# Fitting a nanobody to a cyclophilin-like domain

An exposed protein surface that mixes greasy side chains with acidic ones poses a chemical problem: how can a binder cover the first without stripping water from the second and leaving them unpaired? The target here is a cyclophilin-like domain-containing protein from an unclassified Anaerocolumna. Every structure and outcome below comes from computer prediction, and none is confirmed by experiment.

Target sequence: MTFKEALEDDLEVFFNLDEFAEIHIIDGVEMPIIMDEDALEELKVTQDVDYDGIYKSVLLFYAKTSDIGSKPAINALMEIDDNMYKVIGASSNGDVLKIIVGWYED

Starting nanobody: QVQLVESGGGLVQAGGSLRLSCAASGSTFSIYNMGWYRQAPGKQRDFLAVISRRGVTAYADSVKGRFTISRDNAKNTAYLQMNSLKVEDTAVYYCAATYNLSSDFAYWGQGTQVTVSS

This is the structural model for those sequences.
């Protein structure tokens, strides 16, 4: 079962499993998110995009739409734990948001 | 509903400093994330700095190292300390507030003019 297939069938189970999700603070609210370094690296390779050349810190993660509220706007700010980021990509299947954020330097 | 009033603007020589204040009223200040923006005539409004309700800050590259955002929740006030001012910093400066950073800033002050002379 792929992660994508699991998201479609058992969203709440995957976000409750420690092996997939960890609690982070997003805009001051604790929620489980799934960091996906492999998806980020695959995007860089397949789309020939060098986020590291423009941004010092880039993250790709999944969060429940119900926890975030709505799909964040591109270029909106987002506080993740103790760091500030800018939304550079966001997509939704309705129940789950896939969010890419970055910042130029620390 | 929070109301914001900026102060501390004025005329200053290049290389000088100013401290802007953003006084909040009408709502609990501590629940808001605060930002500073500026707009020069004929230009788009530019992001400068943000400070979250938890105190996390970030800056636009153009002001990083020269400007410092801070907040004092006991005084319901956000600040922008501006050092090493340049003529290019001439603009109307706005403070802004939002409960939700990812939903853009919802509340804005009327602005304060900063003019930097050579």
């Amino acid at each position: 079962m792929t992660f994508k297939e699991a998201l479609e069938d058992d969203l709440e189970v995957f976000f409750n499993l420690d092996e997939f999700a960890e609690i982070h603070i997003i805009d001051g609210v604790e929620m489980p998110i799934i960091m996906d370094e492999d998806a980020l690296e695959e995007l860089k390779v397949t789309q020939d995009v060098d986020y590291d050349g423009i941004y010092k810190s880039v993250l790709l993660f999944y969060a429940k739409t119900s926890d975030i509220g709505s799909k964040p706007a591109i270029n909106a700010l987002m506080e993740i734990d103790d760091n500030m980021y800018k939304v550079i990509g966001a997509s939704s299947n309705g129940d789950v948001l896939k969010i890419i954020v970055g910042w130029y330097e620390d | 509903q929070v109301q914001l009033v900026e102060s501390g603007g004025g005329l200053v020589q290049a290389g000088g400093s100013l401290r802007l204040s953003c006084a909040a009223s009408g709502s609990t200040f501590s629940i808001y994330n605060m930002g500073w923006y500026r707009q020069a005539p004929g230009k788009q409004r530019d992001f400068l700095a943000v400070i979250s309700r938890r105190g996390v800050t970030a800056y636009a590259d153009s002001v990083k190292g020269r400007f410092t955002i801070s907040r004092d929740n006991a005084k319901n006030t956000a600040y922008l300390q501006m050092n090493s001012l340049k003529v290019e910093d001439t603009a109307v400066y706005y403070c802004a507030a939002t409960y939700n950073l990812s939903s853009d800033f919802a509340y804005w002050g009327q602005g304060t003019q900063v003019t930097v002379s050579s």

Numbering runs sequentially along each chain, without an antibody scheme. Mutations are always in the binder, and the residues they contact are the target's. Each step is compared with the baseline, the best design so far.

## 1. What follows from V to T at position 56 and L to A at position 101?

V56, in CDR2, rests against target E79, D82 and N83, while L101, in CDR3, covers L77 and M84. The calculation strongly disfavors the pair and finds no reliable pose. Alanine probably leaves hydrophobic surface uncovered, though the two effects are not separated.

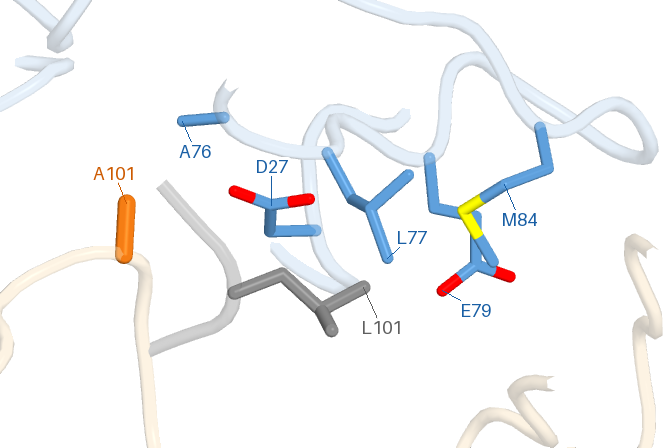
L to A at position 101, overlaid on the baseline pose near L77 and M84, with the old side chain gray, the new orange and target residues blue. Throughout, dashed lines are the polar contacts of just the one model drawn; the discussion ignores those that don't recur across predictions.

## 2. How do V to D at position 56, A to L at position 58 and S to V at position 102 fare?

V56 borders target E79 and D82, A58 meets M84 and W103, and S102 shares a backbone hydrogen bond with L77. The set is predicted to be highly damaging, leaving the pose uncertain. Aspartate beside target carboxylates may bring repulsion.

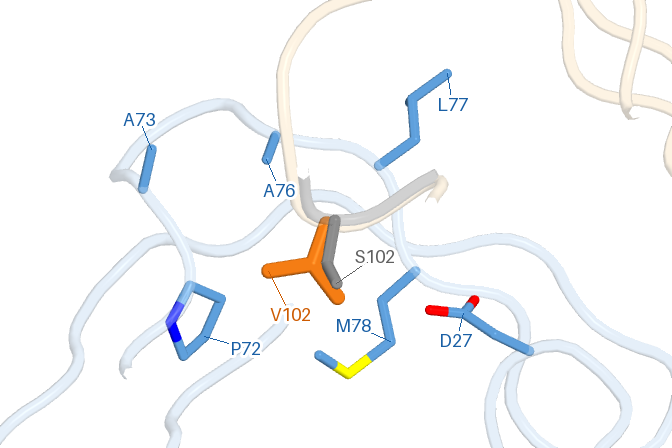
S to V at position 102, overlaid near target D27 and L77.

## 3. What about V to L at position 56 and L to I at position 101?

These residues touch target E79, D82 and N83, and L77 and M84, respectively. The variant badly underperforms in silico, with no dependable placement. Both side chains stay hydrophobic, so shape probably matters.

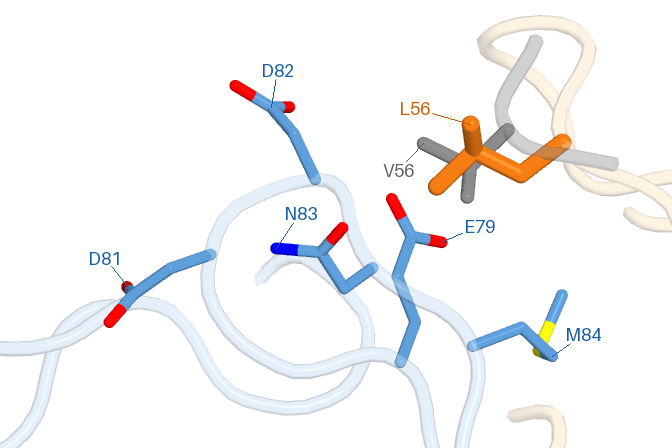
V to L at position 56, near target E79, D82 and N83.

## 4. What comes of S to H at position 52, A to M at position 58 and Y to M at position 59?

S52 hydrogen-bonds to target E79, A58 contacts M84 and W103, and Y59 grazes W103. The prediction is strongly deleterious, and the docking is unresolved. Larger residues at 52 and 58 may crowd CDR2 off the surface.

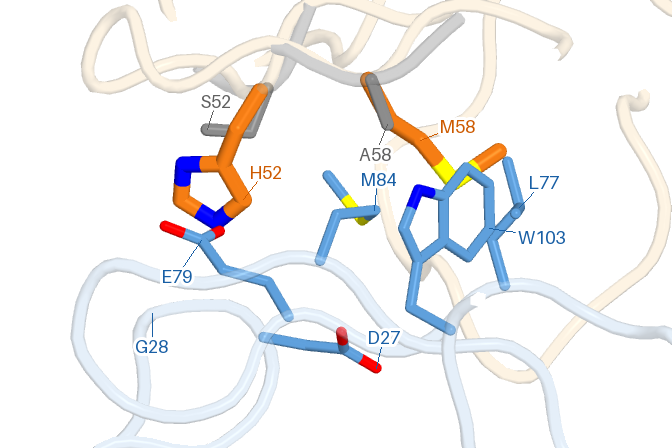
S to H at position 52 and A to M at position 58, overlaid near target E79, M84 and W103.

## 5. What do A to G at position 58 and Y to F at position 59 do?

A58 lies against target M84 and W103, which Y59 just reaches. The calculation favors this pair, and it becomes the baseline. G58 only brushes both residues, and F59 still grazes W103. Contacts do not explain the gain, although losing a methyl might let the loop settle.

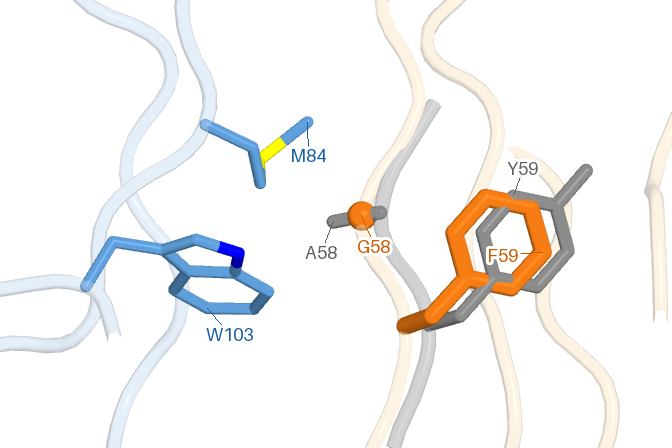
A to G at position 58 and Y to F at position 59, beside target M84 and W103.

## 6. How do R to L at position 54 and L to N at position 101 compare?

In this baseline, R54 leans on target E79 and L101 covers L77 and M84. They are predicted to be severely damaging, with no credible pose. Plausibly, the acidic patch misses a positive charge and the hydrophobic patch suits an amide poorly.

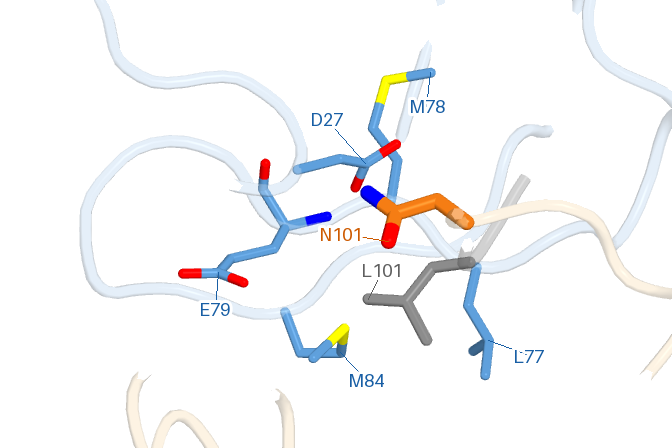
L to N at position 101, overlaid near target L77 and M84.

## 7. What of F to L at position 59, L to F at position 101 and S to F at position 102?

F59 skims target W103, L101 contacts L77 and M84, and S102 bonds to L77's backbone. This trio underperforms greatly in silico and cannot be placed reliably. Adjacent aromatic rings may be too bulky for CDR3's position.

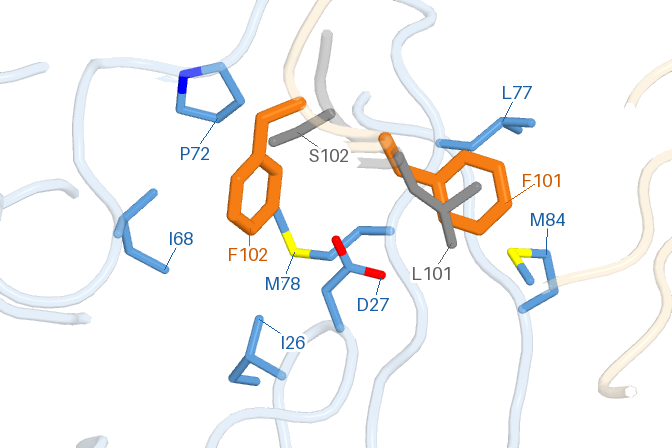
L to F at position 101 and S to F at position 102, near target D27, L77 and M84.

## 8. What happens with S to V at position 52 and F to Y at position 105?

S52 hydrogen-bonds to target E79, and F105 sits against L77. The pair is heavily disfavored by the calculation, and the pose is doubtful. Valine cannot supply serine's hydrogen bond, though the tyrosine may contribute too.

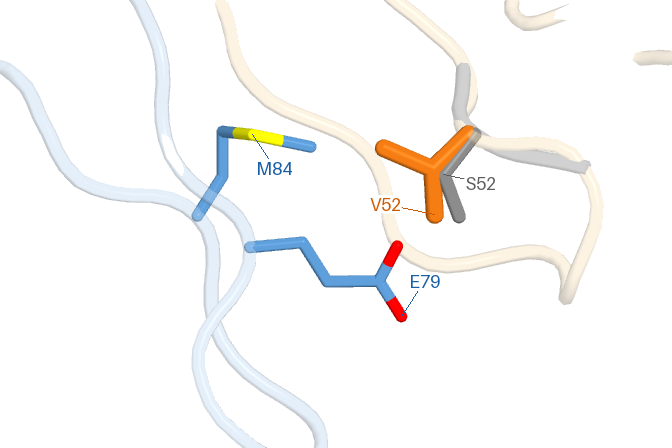
S to V at position 52, overlaid near target E79 and M84.

## 9. How do S to Q at position 52 and T to V at position 57 perform?

S52 partners target E79, while T57 only brushes M84. A strongly deleterious effect is predicted, without a trustworthy pose. Glutamine can donate hydrogen bonds but may be too long here.

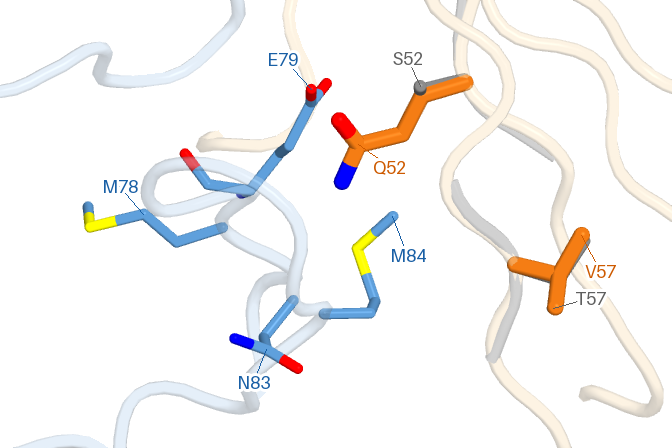
S to Q at position 52 and T to V at position 57, overlaid near target E79 and M84.

## 10. What about G to I at position 58 and L to V at position 101?

G58 lightly touches target M84 and W103, and L101 covers L77 and M84. The calculation sharply disfavors them, leaving placement uncertain. Isoleucine may crowd its site while valine falls short of leucine's reach.

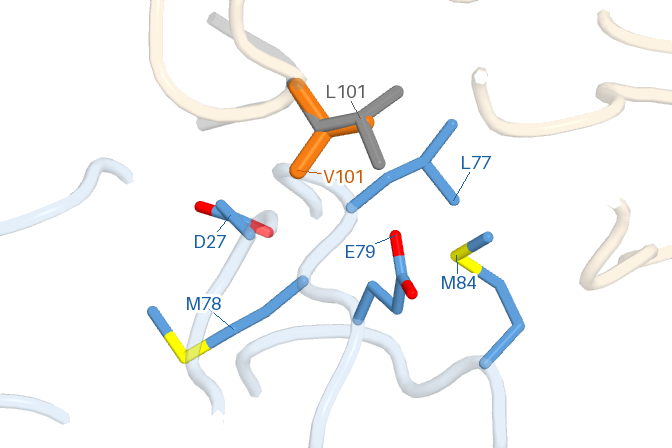
L to V at position 101, overlaid near target L77 and M84.

## 11. What follows from G to W at position 58 and L to V at position 101?

Again, G58 skims target M84 and W103, and L101 meets L77 and M84. This is predicted to be very damaging, with no settled pose. Since the valine is shared with step 10, neither result isolates bulk at 58.

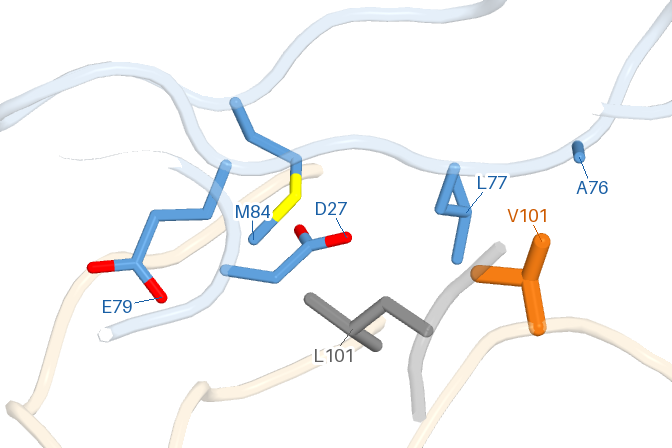
L to V at position 101, overlaid near target A76, L77 and M84.

## 12. What comes of R to N at position 53, V to T at position 56 and Y to E at position 99?

R53 grazes target D27, V56 contacts E79, D82, N83 and M84, and Y99 has no lasting contact. The set outperforms in silico and becomes the baseline. T56 keeps valine's contacts and adds a hydrogen bond to E79, and F59's backbone now bonds to W103. N53 and E99 make no steady contact.

Threonine's valine-like shape and added hydroxyl plausibly suit this acidic edge, but the credit is shared. Its presence here points toward the alanine at 101 as the problem in step 1.

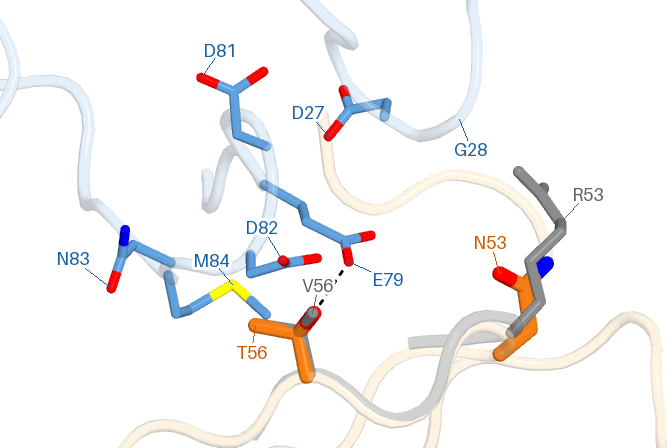
V to T at position 56 and R to N at position 53, near target D27, E79 and D82.

## 13. How do T to S at position 56, G to A at position 58 and L to N at position 101 fare?

T56 bonds to target E79, G58 brushes M84 and W103, and L101 covers L77 and M84 while bonding to L77's backbone. The prediction is highly deleterious, with no convincing pose. Serine keeps a hydroxyl and the starting design accommodates A58, so losing leucine seems the likeliest cause.

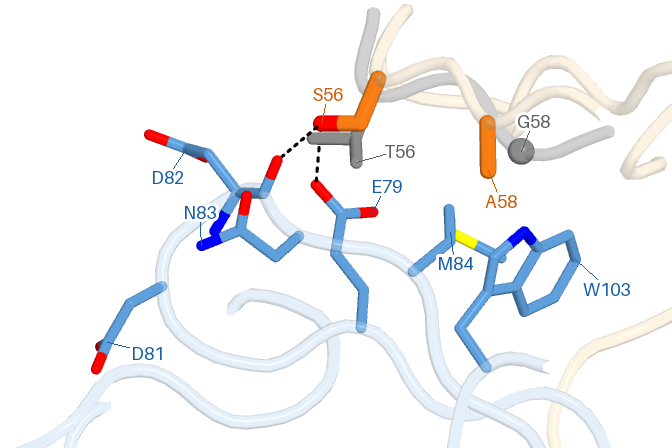
T to S at position 56 and G to A at position 58, near target E79, M84 and W103.

## 14. What do R to N at position 54, T to I at position 56 and F to L at position 59 do?

R54 forms salt bridges with target E79 and D82 and bonds to D81's backbone. T56 hydrogen-bonds to E79, and F59's backbone to W103. The variant underperforms markedly in silico. N54 manages only a hydrogen bond to E79, I56 keeps the packing without the bond, and L59 merely skims W103 and Y104. Poorer pairing of the acids probably contributes.

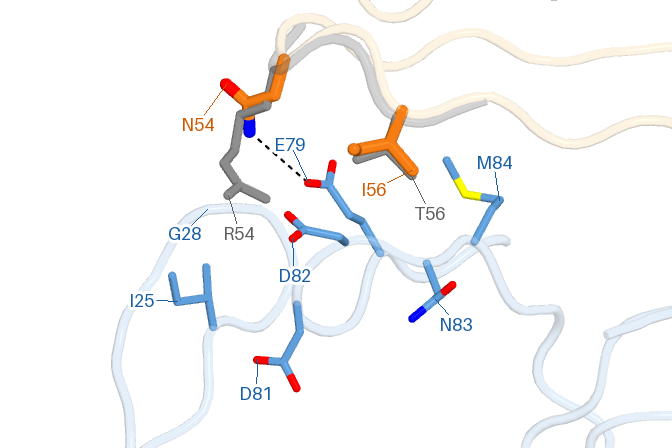
R to N at position 54 and T to I at position 56, near target E79, D81 and D82.

## 15. What of N to I at position 100, D to P at position 104 and F to W at position 105?

N100 grazes target D27, binder D104 has no steady contact, and F105 rests on L77. These are predicted to be advantageous and form the new baseline. I100 lies against D27, P104 makes no lasting contact, and W105 only brushes L77. S102 gains backbone and side-chain hydrogen bonds to D27, and F47 meets L77, while the backbone bonds of F59 and L101 disappear. CDR3 may be reseating, with no single mutation clearly responsible.

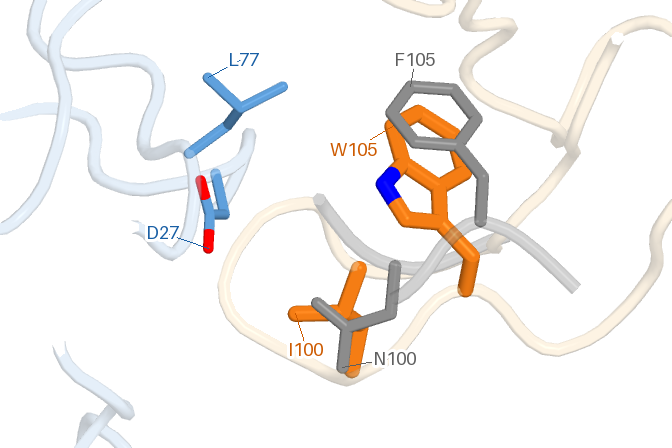
N to I at position 100 and F to W at position 105, beside target D27 and L77.

## 16. What happens with S to K at position 52 and S to V at position 102?

S52 bonds to target E79, and S102 to D27 and L77's backbone. The calculation strongly disfavors the pair and yields no firm pose. Both hydroxyls are gone, and lysine, despite its complementary charge, may not fit.

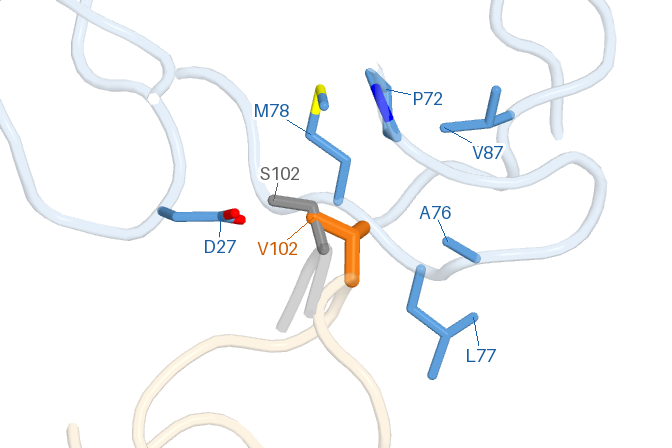
S to V at position 102, overlaid near target D27 and L77.

## 17. How do F to A at position 59, L to N at position 101 and S to N at position 102 perform?

F59 skims target W103, L101 covers L77 and M84, and S102 bonds to D27 and L77. The effect is predicted to be severely deleterious, and the placement is unclear. Lost hydrophobic cover is again a likely factor.

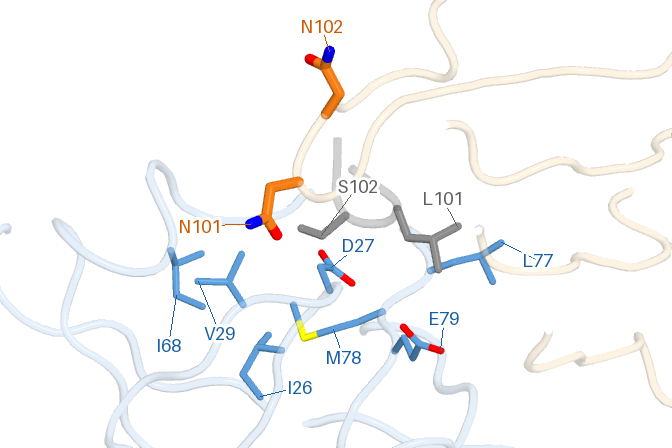
L to N at position 101 and S to N at position 102, overlaid near target D27 and L77.

## 18. What about V to N at position 50 and T to K at position 57?

V50 sits against target L77 and M84, and T57 just reaches M84. They underperform by a wide margin in silico, without a reliable pose. An amide probably suits this greasy patch poorly, though lysine may share the blame.

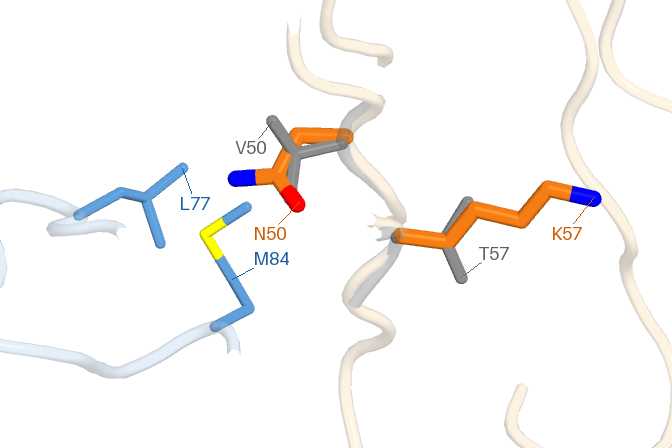
V to N at position 50 and T to K at position 57, overlaid near target L77 and M84.

## What does this target want from a binder?

The best design combines the mutations of steps 5, 12 and 15. It far outperforms the start in silico, although its predicted interface is only moderately confident.

Final nanobody: QVQLVESGGGLVQAGGSLRLSCAASGSTFSIYNMGWYRQAPGKQRDFLAVISNRGTTGFADSVKGRFTISRDNAKNTAYLQMNSLKVEDTAVYYCAATEILSSPWAYWGQGTQVTVSS

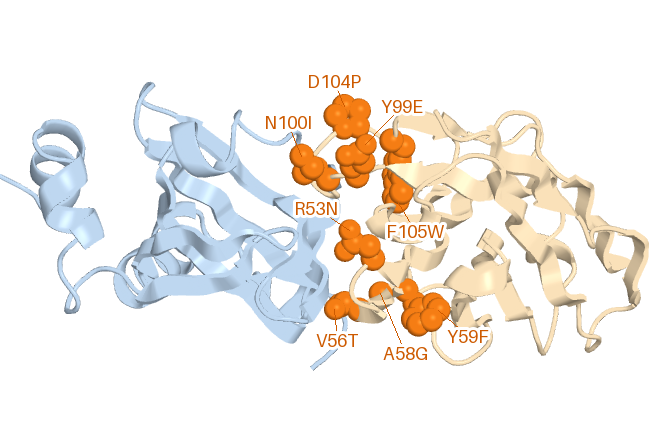
The final complex, target pale blue and binder pale orange, with side chains that differ from the start as orange spheres.

The predictions favor hydrophobic cover over target L77 and M84, supplied by binder V50 and L101, with F47 spanning L77 and W103. Every variant replacing L101 fares far worse, though each carries other mutations too.

For the surrounding acids, they favor compact hydroxyls and a long positive side chain. Binder S52 and T56 hydrogen-bond to target E79, and R54 pairs with E79 and D82. Binder S102 bonds to target D27 and L77's backbone, with I100 also against D27.

As far as these combined mutations allow, the predictions argue against bulk at positions 52, 58 and 102, polar residues at 50 and 101, an acid at 56, and loss of the positive charge at 54.